Reading a Binder Against an NfeD Family Protein, One Variant at a Time

The target is an NfeD family protein from Cyanobacteriota, and the binder is a 94-residue minibinder. Every structure and every effect described here is computed, with effects judged by how a structure prediction model rates the interface; nothing was measured, and whether any of these designs really binds is unknown.

Target sequence: MSQFFDGMATVSKTIRPPFAGRVHFRGTWWNAVCQSSTTLNPGDLVRVVDREGITLIVELVSRISTIESPETIVHLESDEVRES
Starting binder sequence: SAAEEAFELAIESGDEDPLVFINLAANETAEENGLEGEAQADFVFGLFKDPSVAKYAKKEFRKQLKKLIKKYGKKAIKKLAKFIVKELIELLES

Predicted starting complex, target first:
């Protein structure tokens, strides 16, 4: 892999392994897949670790979301087991 | 433009797959036609939707580059990549 591909990209279309998504890398758009089973979402920062054709192989560096999602907050509130 | 800058950097790196240059040329072509953001991404992705198109483009690039690089040097890389993008557009429209 050439030095051109040593760098970070931002996810622009969800990468749901094994299915490809998209990343924005060096001002251009590329197909991207992740070797792990982790779904990568738009805005996530990823590192390019390899390339196959025009598909970049990426790994998560950090997620854009730094707070709990509304769904996560709802689940936390529903953890009380005094229902029913 | 960002695609033009990326293309020049890739040429300077010296050992890129033909598909790298073709993808960068597709991005530059999209920018030249006023596309940006997701519209640019959709244009670029659309060219390579069929994997056989990418294989054809890579093969044709290598074939023509061998003839052109001896005469024109690295200048041939960008011109050929942009020519291939135009051929791919015509192929998809046919």
């Amino acid at each position: 892999m050439s030095q051109f591909f040593d760098g970070m990209a931002t996810v622009s279309k969800t990468i749901r392994p094994p299915f490809a998504g998209r990343v924005h890398f060096r001002g251009t758009w590329w197909n991207a897949v992740c070797q792990s089973s982790t779904t990568l979402n738009p805005g996530d920062l990823v590192r390019v670790v390899d390339r196959e054709g025009i598909t970049l192989i990426v790994e998560l560096v950090s997620r854009i979301s730094t707070i709990e999602s509304p769904e996560t907050i709802v689940h936390l509130e529903s953890d009380e087991v005094r229902e029913s | 433009s960002a695609a033009e800058e990326a293309f020049e950097l890739a040429i300077e790196s010296g050992d890129e797959d033909p598909l790298v240059f073709i993808n960068l040329a597709a991005n530059e072509t999209a920018e030249e036609n006023g596309l940006e953001g997701e519209a640019q991404a959709d244009f670029v992705f659309g060219l390579f939707k069929d994997p056989s198109v990418a294989k054809y483009a890579k093969k044709e690039f290598r074939k023509q580059l061998k003839k052109l690089i001896k005469k024109y040097g690295k200048k041939a890389i960008k011109k050929l990549a942009k020519f291939i993008v135009k051929e791919l557009i015509e192929l998809l429209e046919s």

The starting design lays three of its helices across the target. In helix 1, A6, L9 and A10 sit against the target's F4, with L9 also reaching R26, while A2 rests on G27. In the loop that follows, E16 hydrogen-bonds to S2 and D17 pairs its negative charge with R51. In helix 2, V20 covers F5 and R51, L24 lies among F4, T28 and W30, and N23 and N27 both hydrogen-bond to the backbone of W29. In helix 3, D42 forms a salt bridge with R22, Q40 and A41 touch W29, F45 lies against R22 and N31, and F48 meets I54.

Each variant below is compared with the best design so far. If it is predicted to be better, its mutations are carried forward; if not, they are dropped.

What happens to affinity for the target when E16G and V20F are introduced together? E16 hydrogen-bonds to the target's S2, and V20 covers F5 and R51. Predicted affinity falls sharply. The model gives no reliable placement for this variant, so its new contacts can't be read. Glycine has no side chain to replace glutamate's polar one, which may contribute, but the two mutations can't be separated.

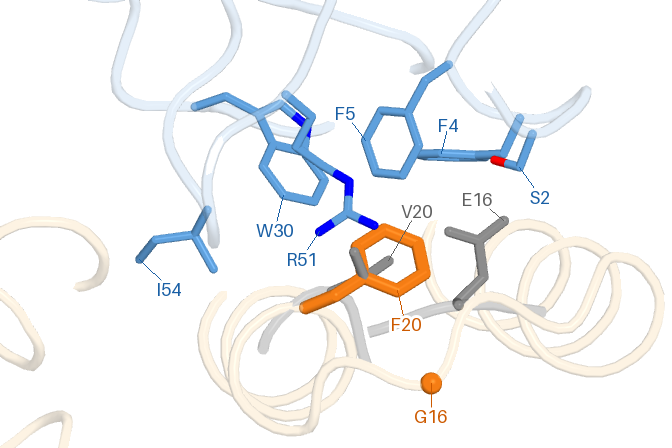
Close-up of V20F and E16G near the target's S2, F5 and R51, with the old side chains gray, the new ones orange and the target's residues blue. These views use one predicted model apiece and draw its polar contacts as dashes; some don't hold up in repeat predictions, and the text doesn't count them.

If F45M and S52N were made, would binding to the target suffer? F45 lies against R22 and N31; S52, in helix 4, touches nothing on the target. No, binding is predicted to improve, and by a large margin. M45 now sits on W30 and N31, while N52 still makes no contact. Methionine's flexible, nonpolar chain probably suits the broad face of a tryptophan, though a contribution from S52N can't be ruled out. Both mutations join the best design so far.

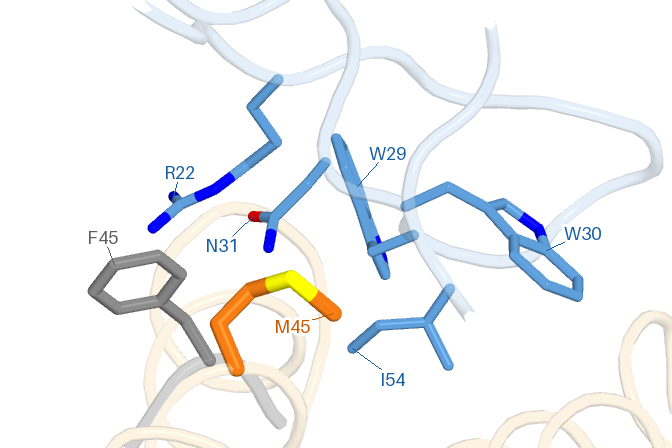
Close-up of F45M with the target's R22, W29, W30, N31 and I54.

Does the pair A2K and D17Q, if you don't mind my asking, reduce how well the binder holds onto the target? A2 rests on G27, and D17 both touches R51 and forms a salt bridge with it. Yes, the predicted hold is greatly reduced. K2 stays on G27 and Q17 stays on R51, but the salt bridge is gone, as is a hydrogen bond from D15 to S2. Glutamine is neutral, so the lost charge pairing is a likely part of the cost.

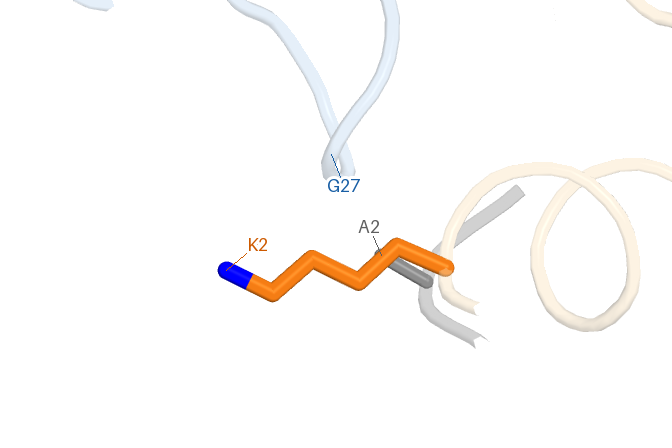
Close-up of A2K beside the target's G27.

Summarise the binding consequence of the D15E and F48L variant for the target. D15 hydrogen-bonds to S2 and pairs with the positive charge of R51; F48 rests on I54. Enhanced: the predicted gain is plain, though smaller than the one from F45M with S52N. E15 keeps both polar contacts, L48 keeps I54, and S13 now touches Q3. Both changes preserve the chemistry already in place, negative at 15 and nonpolar at 48, which may be why they are tolerated; which one brings the gain is unclear. Both are carried forward.

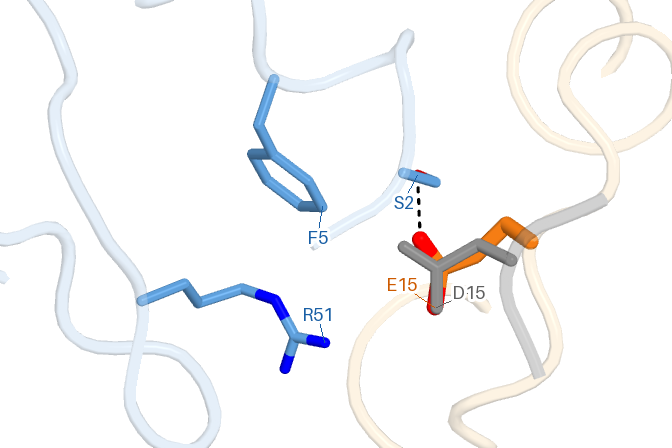
Close-up of D15E with the target's S2, F5 and R51.

True or false: relative to the best design so far, A10V and L48Y would favor binding to the target. A10 sits against F4, and L48 against I54. False; the model expects them to disfavor it. V10 and Y48 keep those same partners, and L19 gains G53, but L9 loses R26 and S13 loses both Q3 and F4. The larger side chains may disturb the close fit of helix 1, though the contacts don't say which mutation is responsible.

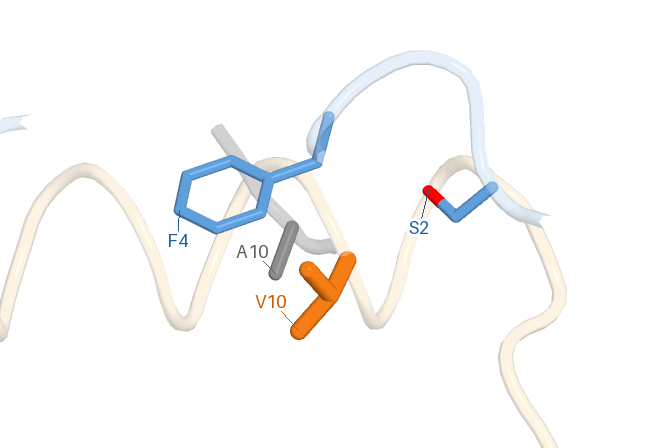
Close-up of A10V with the target's S2 and F4.

If N23M and E31Y were the only differences from the best design so far, would binding remain the same? N23 hydrogen-bonds to the backbone of W29 and lies against W30 and I54; E31 only grazes G27. No, it is predicted to decrease strongly. M23 still covers W30 and I54, but the hydrogen bond is gone, and Y31 makes no lasting contact. Methionine's side chain can't replace asparagine's hydrogen bond, a probable part of the loss. A2 also leaves G27, and both D17 and V20 lose their packing against R51.

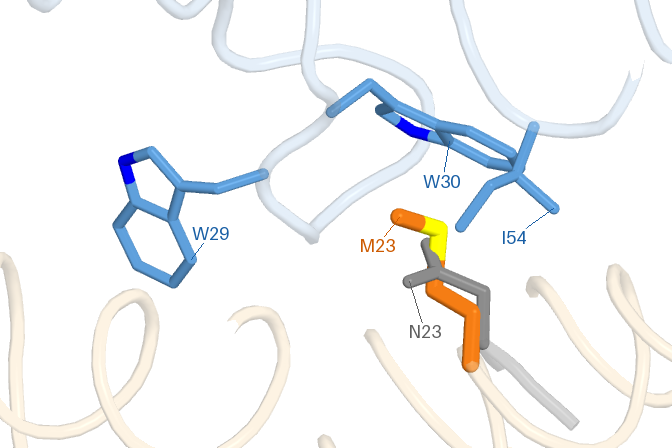
Close-up of N23M with the target's W29, W30 and I54.

What happens to affinity for the target when A6G and V20T are introduced into the binder? A6 sits against F4; V20 now covers F5, W30 and R51. Predicted affinity drops a long way. G6 scarcely meets F4. T20 touches F4 and F5 and hydrogen-bonds to R51, but no longer covers W30. Both new residues offer less nonpolar surface, which probably matters more here than the added hydrogen bond.

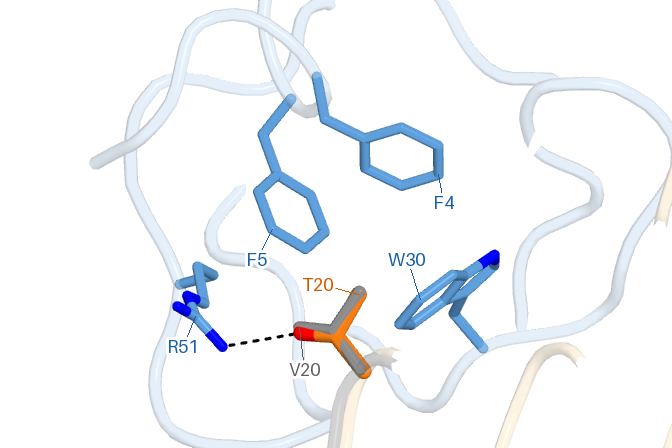
Close-up of V20T with the target's F4, F5, W30 and R51.

If A41M and M45R were made, would binding to the target suffer? A41 touches R22 and W29, and M45 lies across W29, W30 and N31. Yes, and the predicted loss is large. M41 settles on nothing, while R45 leaves both tryptophans for N31 and I54 and ends up near R22. Two positive charges side by side repel, so R45 is a likely contributor, though A41M may add to the harm.

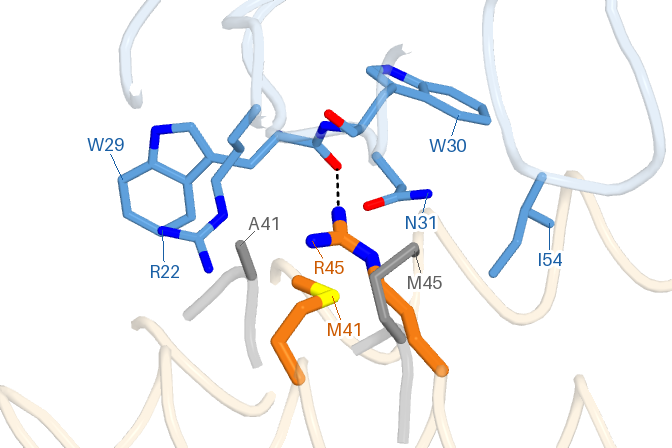
Close-up of M45R and A41M with the target's R22, W29, W30, N31 and I54, the old binder laid onto the new pose.

May I ask whether N23Y and V44I reduce how well the binder holds onto the target? N23 has its hydrogen bond to the W29 backbone and its packing on W30 and I54; V44 just brushes W29. Yes, the hold is predicted to be much weaker. Y23 keeps every one of N23's contacts, but I44 makes none, V20 comes off R51, and N27 loses its own hydrogen bond to W29. Tyrosine is much larger than asparagine, so crowding may be shifting its neighbors.

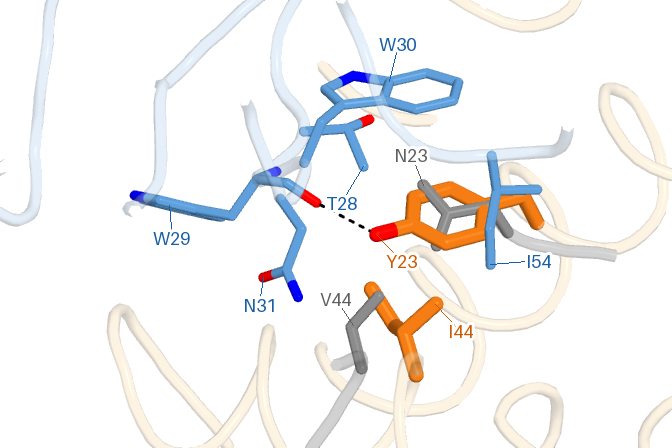
Close-up of N23Y and V44I with the target's T28, W29, W30, N31 and I54.

Summarise the binding consequence of the V20F and N23V variant for the target. V20 covers F5, W30 and R51, and N23 holds the W29 backbone while resting on W30 and I54. Much reduced binding is the prediction. The modelled placement is too uncertain to show what either new residue touches. Valine can't form asparagine's side-chain hydrogen bond, which may be part of the answer.

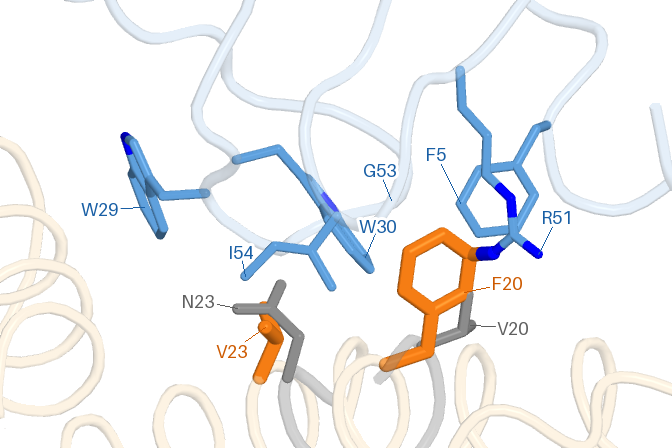
Close-up of V20F and N23V with the target's F5, W29, W30, R51, G53 and I54.

True or false: relative to the best design so far, A2V and E31A would favor binding to the target. A2 rests on G27, and E31 has only a slight contact there. False; binding is predicted to be weaker, though not drastically. V2 stays on G27, A31 touches nothing, and Q40 even gains a hydrogen bond to W29. These contacts don't explain the drop.

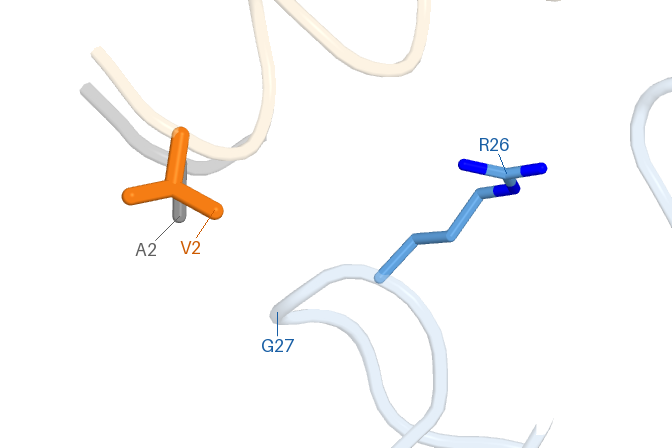
Close-up of A2V with the target's R26 and G27.

If L9E and N23F were the only differences from the best design so far, would binding remain the same? L9 lies against F4 and R26; N23 binds the W29 backbone and covers W30 and I54. No, a decrease is predicted, plain but not among the largest. E9 keeps F4 and gains a salt bridge with R26, and F23 keeps W30 and I54 but not the hydrogen bond. L19 and M45 pick up I54, while D17 and V20 lose packing on R51. The missing hydrogen bond is a reasonable suspect, since phenylalanine's side chain can't make one.

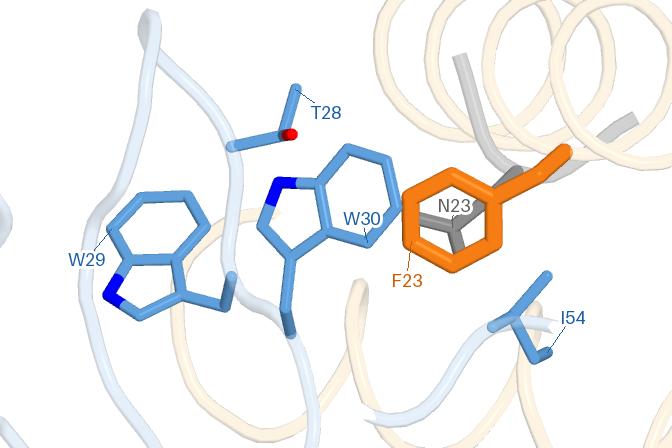
Close-up of N23F with the target's T28, W29, W30 and I54.

What happens to affinity for the target when A10K and E15L are introduced into the binder? A10 sits against F4, and E15 hydrogen-bonds to S2 and pairs with R51. Affinity is predicted to fall steeply. The pose can't be trusted, so no new contacts can be described. Leucine has no charge to offer R51, which may account for some of the loss.

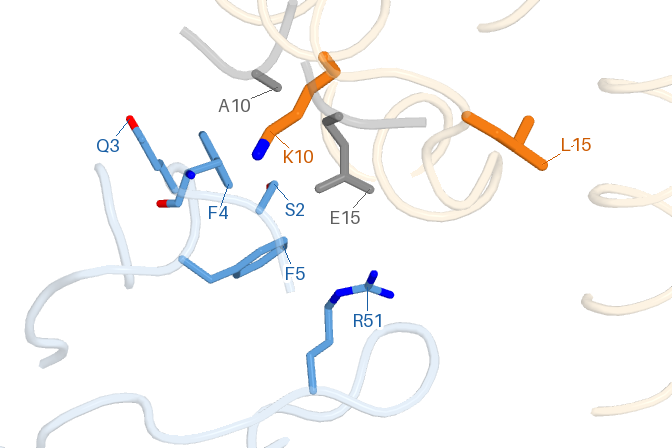
Close-up of E15L and A10K with the target's S2, Q3, F4, F5 and R51, the variant laid onto the earlier design's pose.

If E38D and A41F were made, would binding to the target suffer? E38 forms a salt bridge with R22, and A41 touches R22 and W29. Yes, considerably, by the model's estimate. D38 keeps its salt bridge, and F41 reaches further, to W30 and N31. Meanwhile A6 and L24 come away from F4, and N23 loses its hydrogen bond to W29. The bulky ring at 41 may be pushing the rest of the interface out of place.

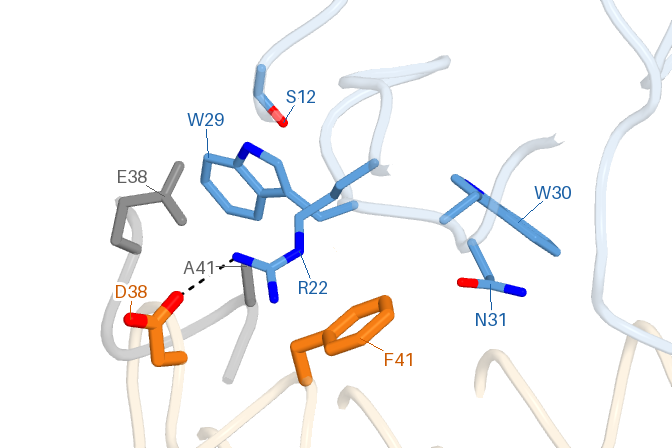
Close-up of A41F and E38D with the target's S12, R22, W29, W30 and N31.

Would E15K and M45L, if the question isn't a bother, reduce how well the binder holds onto the target? E15 binds S2 and R51; M45 covers W29, W30 and N31. Yes, the predicted hold is much reduced. K15 touches nothing steadily, whereas L45 keeps all its partners and adds R22. S13 loses Q3 and F4, and E38 loses its salt bridge with R22. Replacing a negative charge with a positive one near R51 is the likelier problem, though M45L isn't cleared.

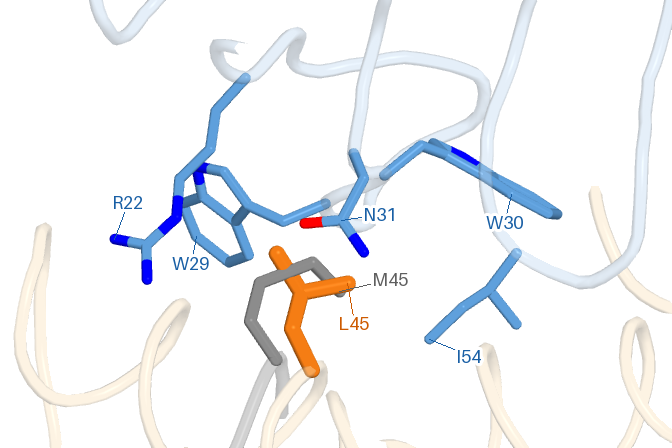
Close-up of M45L with the target's R22, W29, W30, N31 and I54.

Summarise the binding consequence of the A3L and L48H variant for the target. A3 brushes T28, and L48 rests on I54. Reduced binding is expected, to a moderate degree. L3 lightly meets G27 and T28, and H48 stays on I54, but A2 leaves G27 and L24 leaves W30. Histidine is more polar than leucine and so perhaps a poorer partner for isoleucine.

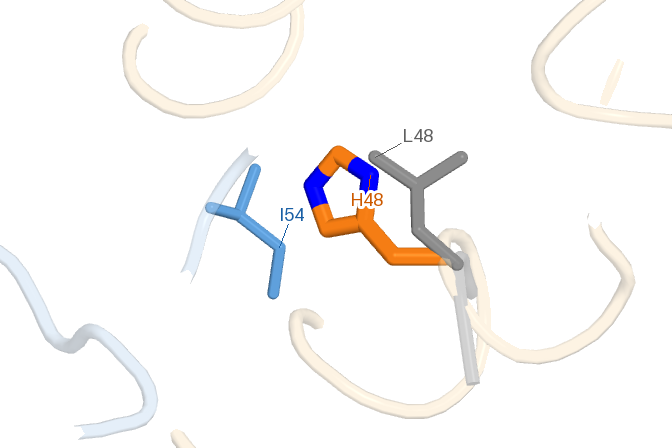
Close-up of L48H beside the target's I54.

True or false: relative to the best design so far, A6Q and D42P would favor binding to the target. A6 sits against F4, and D42 forms a salt bridge with R22. False; they are predicted to disfavor it, clearly though not severely. Q6 gains R26 and T28, including a hydrogen bond to R26, but P42 touches nothing. Proline carries no charge to pair with R22, and it fits poorly within a helix, so D42P probably accounts for some of the loss.

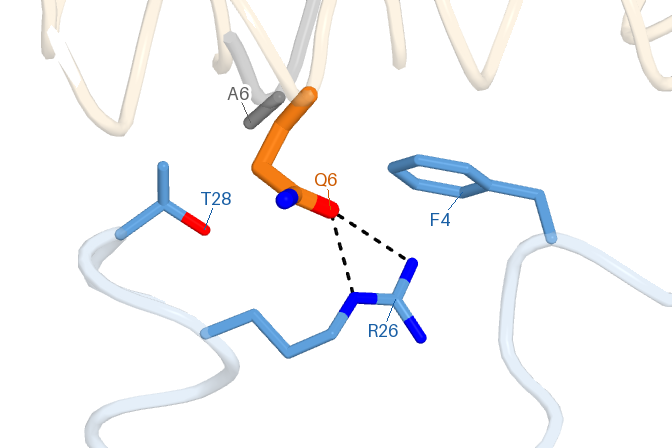
Close-up of A6Q with the target's F4, R26 and T28.

The best design overall therefore carries four mutations from the start: D15E, F45M, F48L and S52N. It is predicted to be far better than the starting design.

Final binder sequence: SAAEEAFELAIESGEEDPLVFINLAANETAEENGLEGEAQADFVMGLLKDPNVAKYAKKEFRKQLKKLIKKYGKKAIKKLAKFIVKELIELLES

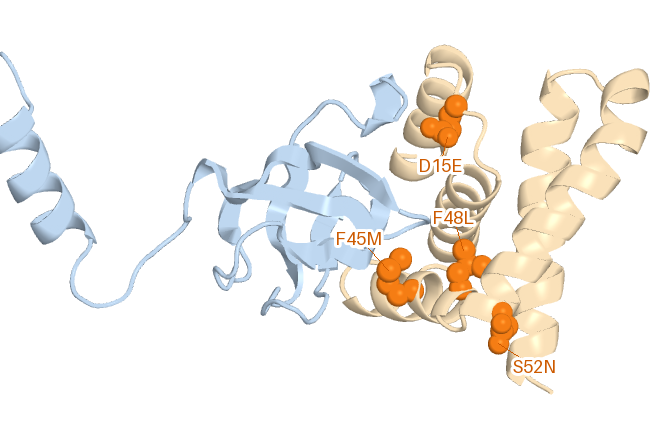
The whole final complex, target pale blue and binder pale orange, with the side chains that differ from the start as orange spheres.

What does this target want from a binder? Mutations were always made in pairs, so each lesson is a leaning, not a proof. Along helix 1, the predictions favor small alanines at 2, 6 and 10, against G27 and F4, and leucine at 9; every replacement tried there came with a loss. In the loop, they favor negative charge at 15 and 17 to face R51, with glutamate at 15 in the best design. In helix 2, they favor valine at 20 and asparagine at 23, whose hydrogen bond to the W29 backbone is matched by few substitutes: methionine and phenylalanine lose it, and tyrosine keeps it without rescuing binding. In helix 3, they favor acids at 38 and 42 for R22, a small alanine at 41, methionine at 45 over the tryptophans, and leucine at 48 on I54. What to avoid is positive charge near R22 or R51, bulk where helices sit close, and trust in contact counts alone: several variants gain contacts and are still predicted to bind less well.